A minibinder against an aminoacyl-tRNA deacylase

A glutamate sits on a β-strand of the aminoacyl-tRNA deacylase from Mammaliicoccus lentus, just past a helix and a short loop. Together these form the site addressed by a 64-residue minibinder. All structures here are computed, and each effect reflects how a prediction model rates the interface, not a measurement.

Target sequence: MDVKEKQLQKFLKLRNIPAEHYIFDQSCHSVQEAAKTVNATPEDVVKNICMIGPSNELIIAIVSGNDRASTKRVGKILDIERPRLAKENEILEKSGFPMGGVPSFGFEATFLVDNKLIDKGYIYTGGGSEKSLVKIQIENLLELNQAYVSRIRK

Starting binder: MNIVERLLAEGAKLLGYLIIYSSGKTLFVVFYKDKDGNLRDASVEVSKEEAERLARQVEEVIRR

Backbone model:
């Protein structure tokens, strides 16, 4: 088991938050592949869109797999200059997770959850590696990451 | 007796759970406080269906 996958499990344990951790034999390379692997729809698999704010802060915009995140809307919601997309090395350095394995919790960042997601019971997010996912109740995710909830999808 | 019933019989206070699916196996992990007040976890390999039943049982117990 990957060290980052174990790190997420410890984070959940310390907070007594229930979840399901899926560890696959092969990497998932897209939302569609991830959804198929867990027998879910792409709408239930979220993307963690990593952005850099004007103070060099890490921002995570969480949207449905069928949607795209708006850097413009994120800037307006946070009352900051429009953030840019993070580079792969910045994602690893600031989150501690590789691109493709970034979860929606478990590290220091400003989190935003698209308001479309609030009505879902469960979602699937990154599980610490390219070959893992975490299934978690949306209310429990919001407890873990303290996200702003607003329309951030384009 | 399943793991949840066994822990309760031993005086545990259930705190939460984690289900891990890896390599075709399902591991059900229970977080609990033992009768002496120490934080513990315990796990058992079960079917996916049994893990789901155990999860609902833990949720029901915690809600009580």

The binder's first strand pairs with the target's strand through backbone hydrogen bonds, while its second and third strands reach the target's helix. Each variant makes swaps in the running best, initially the starting binder, and is compared with it.

What do G16R and L18G do in the binder's first strand? G16 has no steady target contact, while L18 packs against target Q9 and A19. The variant ranks far worse and is set aside. The binder shifts pose: R16 forms a salt bridge with target D25 and hydrogen bonds to target T37 and the Q26 backbone, while G18 only grazes target I23 and F24. Losing the leucine may remove an anchor, though the arginine could also favor the shift.

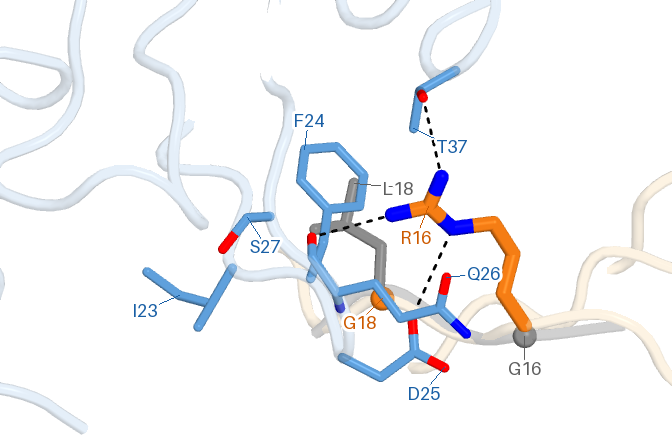
G16R and L18G near target I23, F24, D25, Q26 and T37, with the old binder laid onto the new pose, old side chains gray, new ones orange and target residues blue. The close-ups each come from a single predicted structure, whose polar contacts are dashed; only those that persist from model to model count as bonds in the text.

How do L15Y and F31H fare? L15, in the first strand, rests on target N16, and F31, in the second, on target K13. The pair is predicted to weaken binding. Both new rings keep those partners, but binder S22 loses its contact with target I23. Histidine may cover the lysine's hydrocarbon stem less well than phenylalanine, although the contacts single out neither swap.

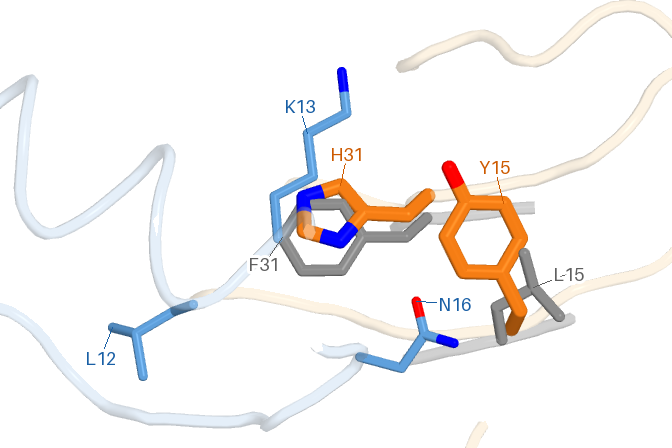
L15Y and F31H with target L12, K13 and N16.

What follows from Y21K and D41K? Binder Y21 hydrogen-bonds to target E20, packs on E20 and Y22, and pairs its backbone with target H21 and I23. D41, in the third strand, packs on target K13 and forms a salt bridge with it. The variant is predicted to be strongly deleterious, and no reliable pose emerges. Plausibly, the missing ring costs packing while the lysine at 41 repels K13.

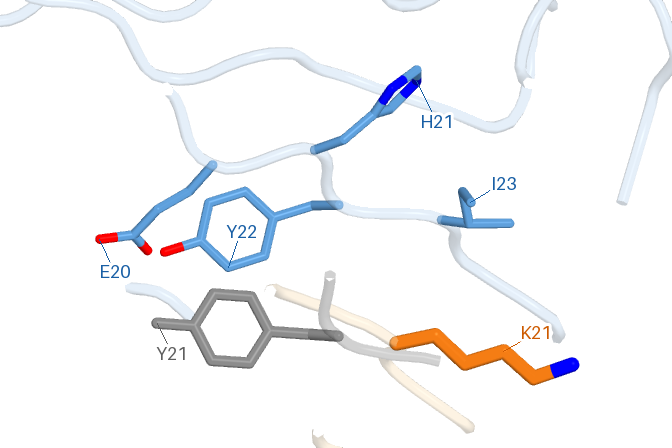
Y21K with target E20, H21, Y22 and I23.

What about F31Y with E52Y? F31 lies against target K13, and E52, in the binder's second helix, makes no steady contact. This variant outperforms in silico and becomes the running best. Y31 stays on K13, and Y52 packs and hydrogen-bonds with target E20; binder D41 loses its packing on K13 but keeps the salt bridge. Replacing a negative charge near E20 with a hydrogen-bond donor may help, but neither swap is tested alone.

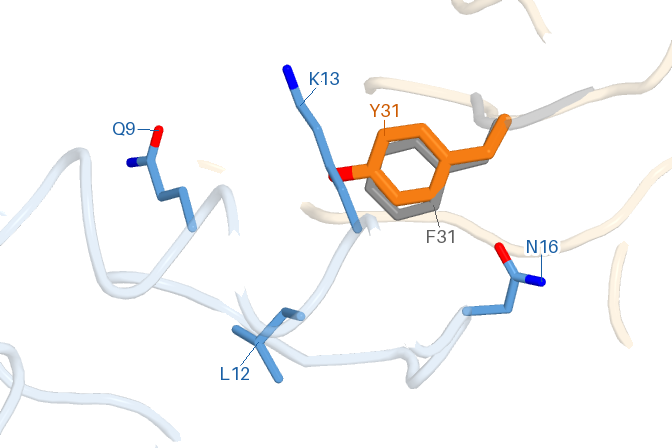
F31Y with target Q9, L12, K13 and N16.

How does the first strand respond to Y17A and I19P? Y17 stacks on target P18, while I19 packs on target E20 and pairs its backbone with target A19 and H21. The variant ranks far worse. A17 merely brushes A19, and P19 keeps the E20 and H21 contacts but loses the A19 bond. Binder S23 gains a hydrogen bond to target D25, and the D41 salt bridge disappears. Proline has no backbone NH to donate, so frayed pairing probably compounds the loss of the ring.

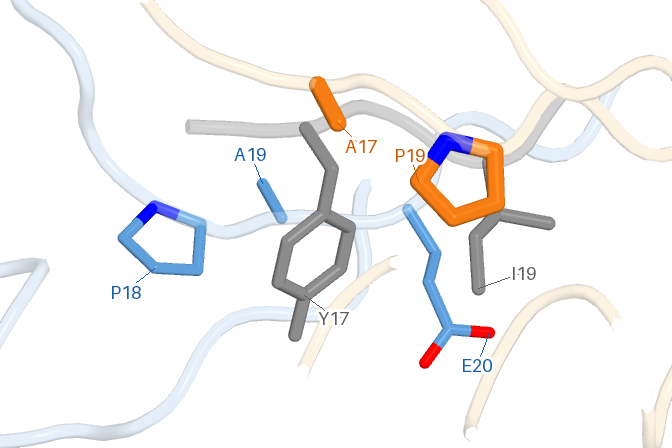
Y17A and I19P with target P18, A19 and E20.

What comes of G16S and D41E? G16 has no steady partner, and D41 forms the salt bridge to target K13. The swaps are predicted to be beneficial, and both enter the running best. S16 now packs on target N16, and E41 preserves the bridge. Serine may steady the strand better than flexible glycine, and glutamate has more reach, so either could contribute.

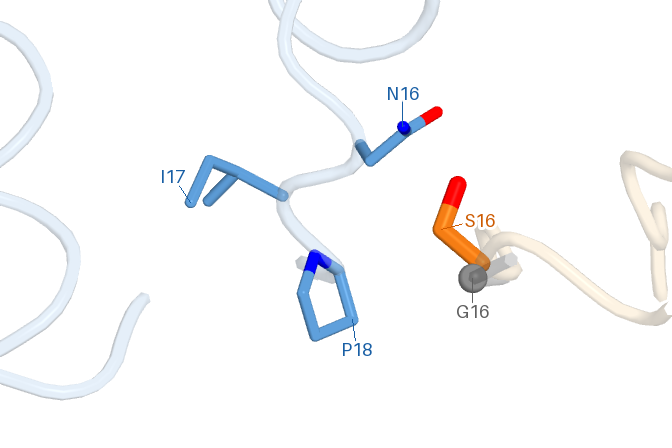
G16S with target N16, I17 and P18.

What is the effect of Y17L and Y52F? Y17 covers target P18, and Y52 packs and hydrogen-bonds with target E20. The variant is predicted to bind worse. L17 still meets P18, but F52, lacking the hydroxyl, scarcely reaches E20. Aromatic faces stack well on proline, so leucine may be a poorer partner, though the swaps are not separated.

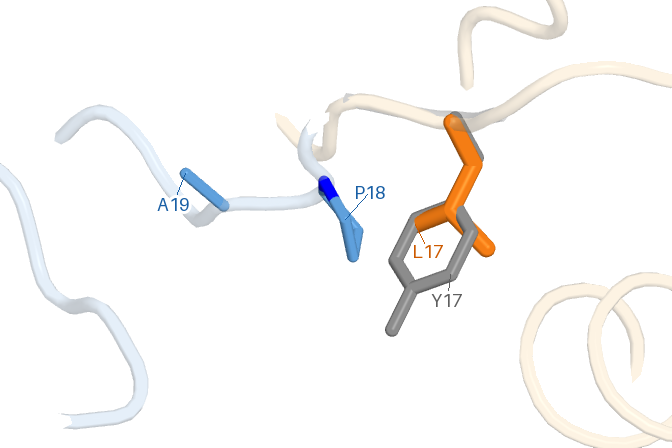
Y17L with target P18 and A19.

Where do L18S and I19F lead? L18 contacts target Q9 and A19, while I19 pairs with the target strand and rests on its E20. The variant underperforms badly in silico. No dependable pose is found, so any reason is tentative: serine gives up nonpolar packing, and phenylalanine may crowd the paired strands.

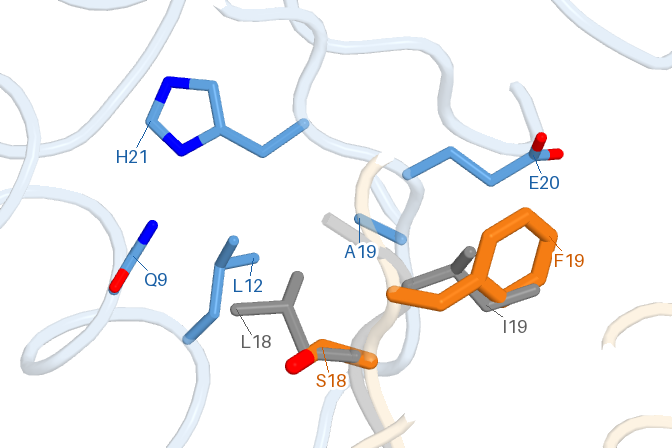
L18S and I19F, laid onto the earlier pose, with target Q9, L12, A19, E20 and H21.

How do S16L and Y52S compare with the running best? S16 touches target N16, and Y52 engages target E20. Together they are predicted to weaken binding sharply. L16 spreads over target K13, N16 and I17, S52 has no steady contact, and binder E41 loses its salt bridge. The leucine may intrude on K13's surroundings, and the lost E20 contact could add to the cost.

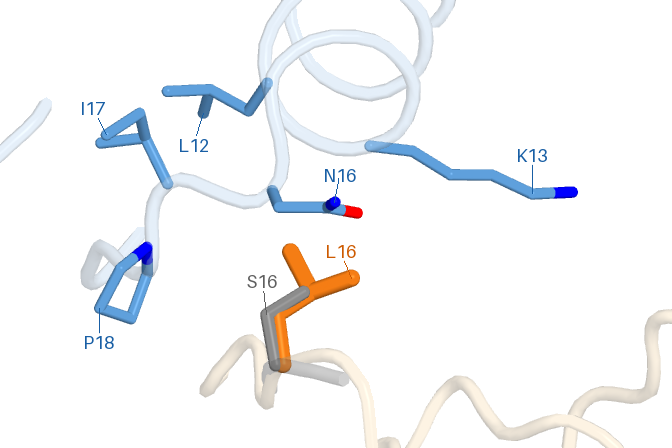
S16L with target L12, K13, N16, I17 and P18.

What happens with E41D and Y52I? E41 pairs with target K13, and Y52 with target E20. The combination is predicted to be neutral, so the running best stands. D41 keeps the bridge, while I52 has no steady contact. Unless the swaps offset each other, either acid serves at 41 and the Y52 contact is dispensable. That casts more suspicion on L16 in the previous variant.

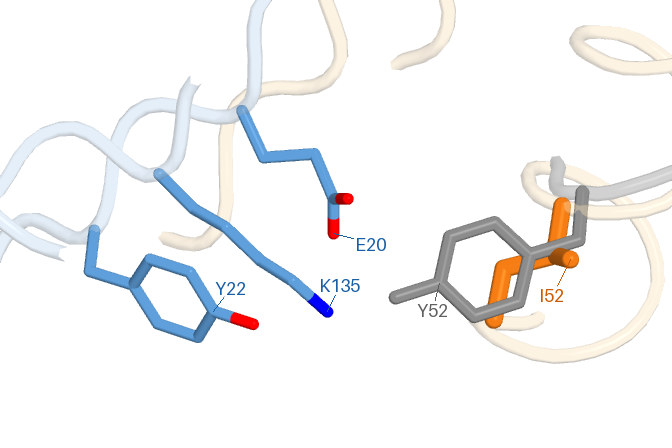
Y52I with target E20, Y22 and K135.

What do L18W and I20H bring to the first strand? L18 packs on target Q9 and A19, while I20 now only skims target M1, Q9, H21 and I23. The variant ranks much worse. W18 contacts target L12, A19 and H21 in place of the leucine's set, and H20 rests on target M1. Tryptophan may be too large here, or histidine too polar.

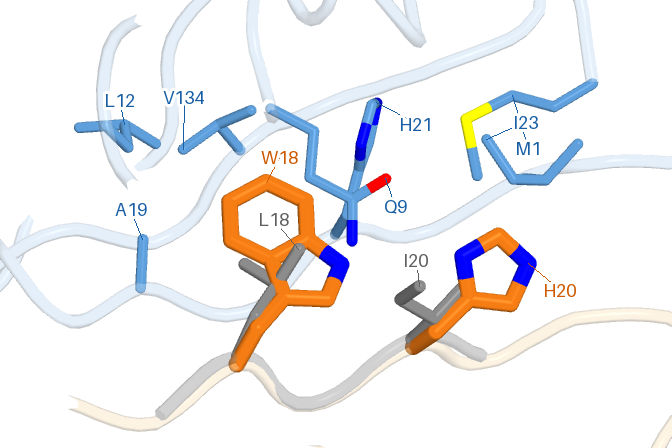
L18W and I20H with target M1, Q9, L12, A19, H21 and I23.

How do K48R and Y52F play out in the second helix? K48 hardly touches target Y22, and Y52 hydrogen-bonds to target E20. The variant ranks about the same and is not kept. R48 hydrogen-bonds to Y22, while F52 barely meets E20. One bond may replace the other, or neither may matter much; the latter would implicate Y17L in the earlier decline.

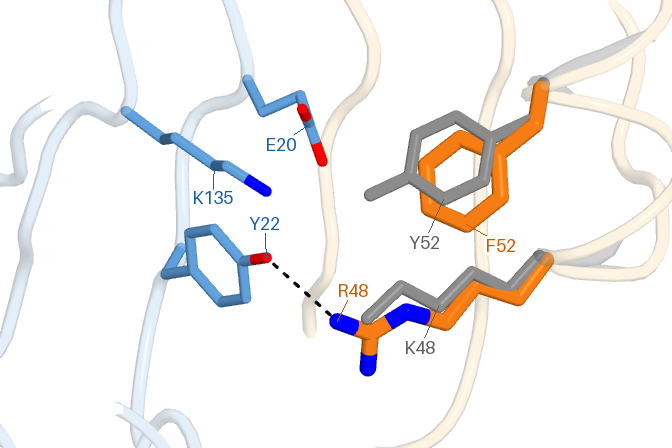
K48R and Y52F with target E20, Y22 and K135.

What results from L15M and Y31F? L15 now just grazes target N16, and Y31 lies on target K13. Predicted binding is essentially unchanged, and the running best stays. M15 packs on N16, F31 remains on K13, and binder L39 also reaches that lysine. The hydroxyl at 31 appears optional.

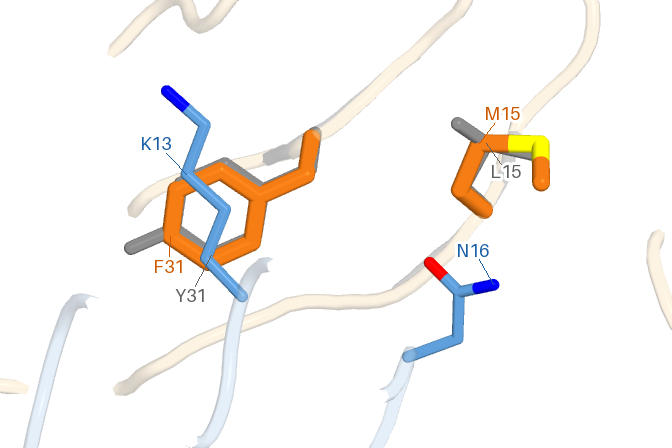
L15M and Y31F with target K13 and N16.

What about I20R and S22K? I20 lightly touches target M1, Q9, H21 and I23, and S22 packs on target I23. The pair is predicted to be highly deleterious, leaving no trustworthy pose. Long, positively charged side chains probably suit this partly nonpolar patch poorly.

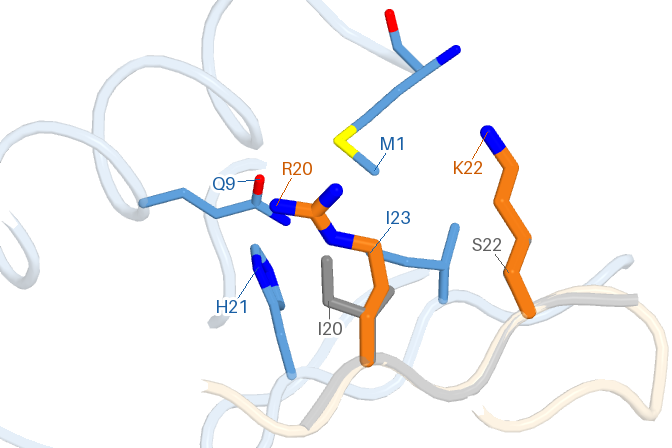
I20R and S22K, laid onto the earlier pose, with target M1, Q9, H21 and I23.

How does the interface take I19P with E41R? I19 pairs with target A19 and H21, and E41 bridges to target K13. The variant is predicted to bind far worse, and its placement is uncertain. Proline removes a backbone donor and arginine puts like charges together, both features of earlier variants that also fell steeply.

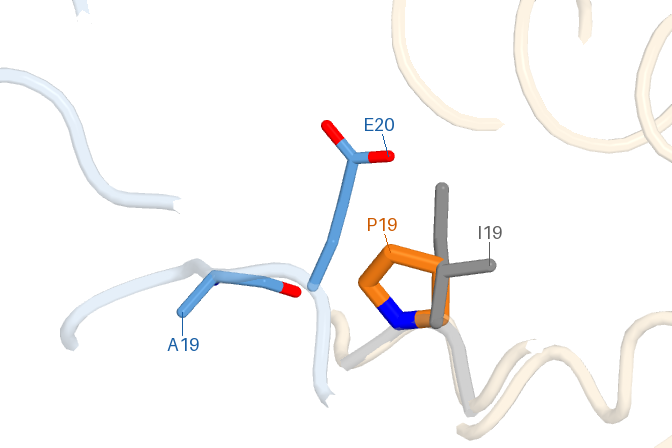
I19P, laid onto the earlier pose, with target A19 and E20.

What do L18F and Y52F do together? L18 sits against target Q9 and A19, and Y52 against target E20. The variant underperforms by a wide margin in silico. F18 packs on target Q9 and L12 but leaves A19, and F52 makes only glancing contact with E20. Because Y52F also appears in a neutral variant, L18F is the likelier cause, perhaps through a poor fit between the target's helix and strand.

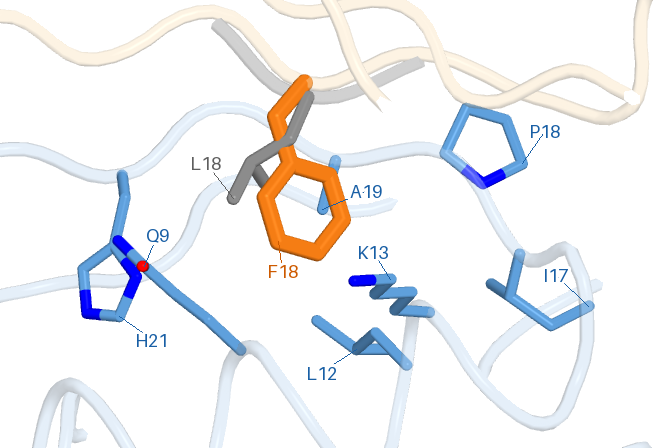
L18F with target Q9, L12, K13, P18, A19 and H21.

And I20L with Y52H? I20 skims target M1, Q9, H21 and I23, while Y52 packs and hydrogen-bonds with target E20. The variant ranks level with the running best and is not adopted. L20 packs on target M1, H21 and I23, and H52 retains a hydrogen bond to E20. Both swaps keep similar chemistry, which may explain the tolerance.

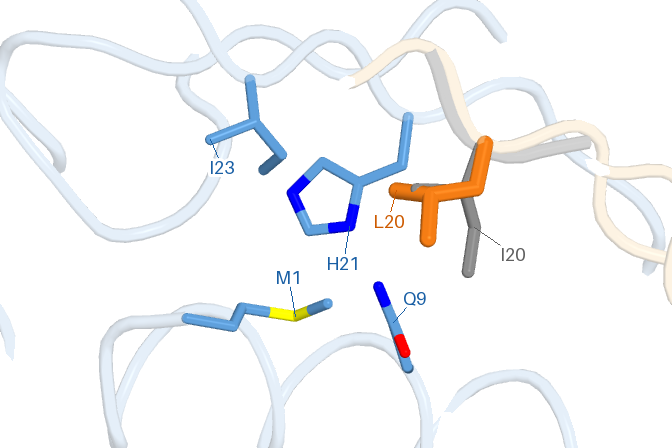
I20L with target M1, Q9, H21 and I23.

The overall best carries G16S, F31Y, D41E and E52Y. It ranks far better than the start, and its interface is predicted with confidence.

Final binder: MNIVERLLAEGAKLLSYLIIYSSGKTLFVVYYKDKDGNLREASVEVSKEEAYRLARQVEEVIRR

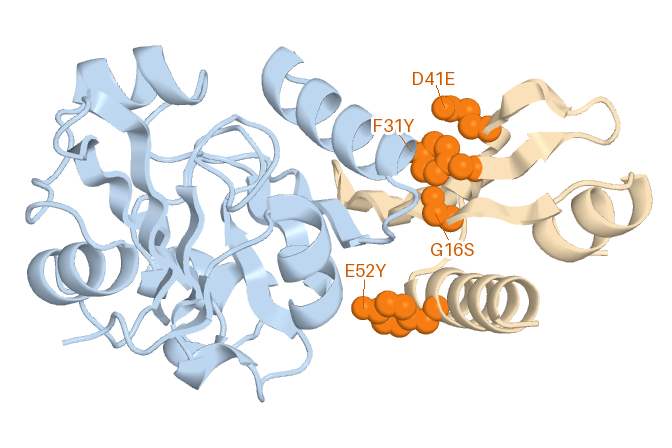
The final complex, with the target pale blue, the binder pale orange and side chains that differ from the start as orange spheres.

The predictions favor a binder strand whose positions 19 and 21 pair with target A19, H21 and I23. Along it, they favor small serine at 16, tyrosine at 17 on target P18, leucine at 18 against target Q9 and A19, isoleucine at 19, an aliphatic residue at 20, tyrosine at 21 beside target E20 and Y22, and serine at 22 against target I23. Target K13 is best met by phenylalanine or tyrosine at 31 and an acid at 41. Tyrosine at 52 engages target E20, but several replacements seem tolerated.

Since every swap comes paired with another, these preferences are inferences. The predictions argue against proline at 19, shrinking or enlarging the leucine at 18, bulk at 16, and positive charge at 20 to 22 or at 41.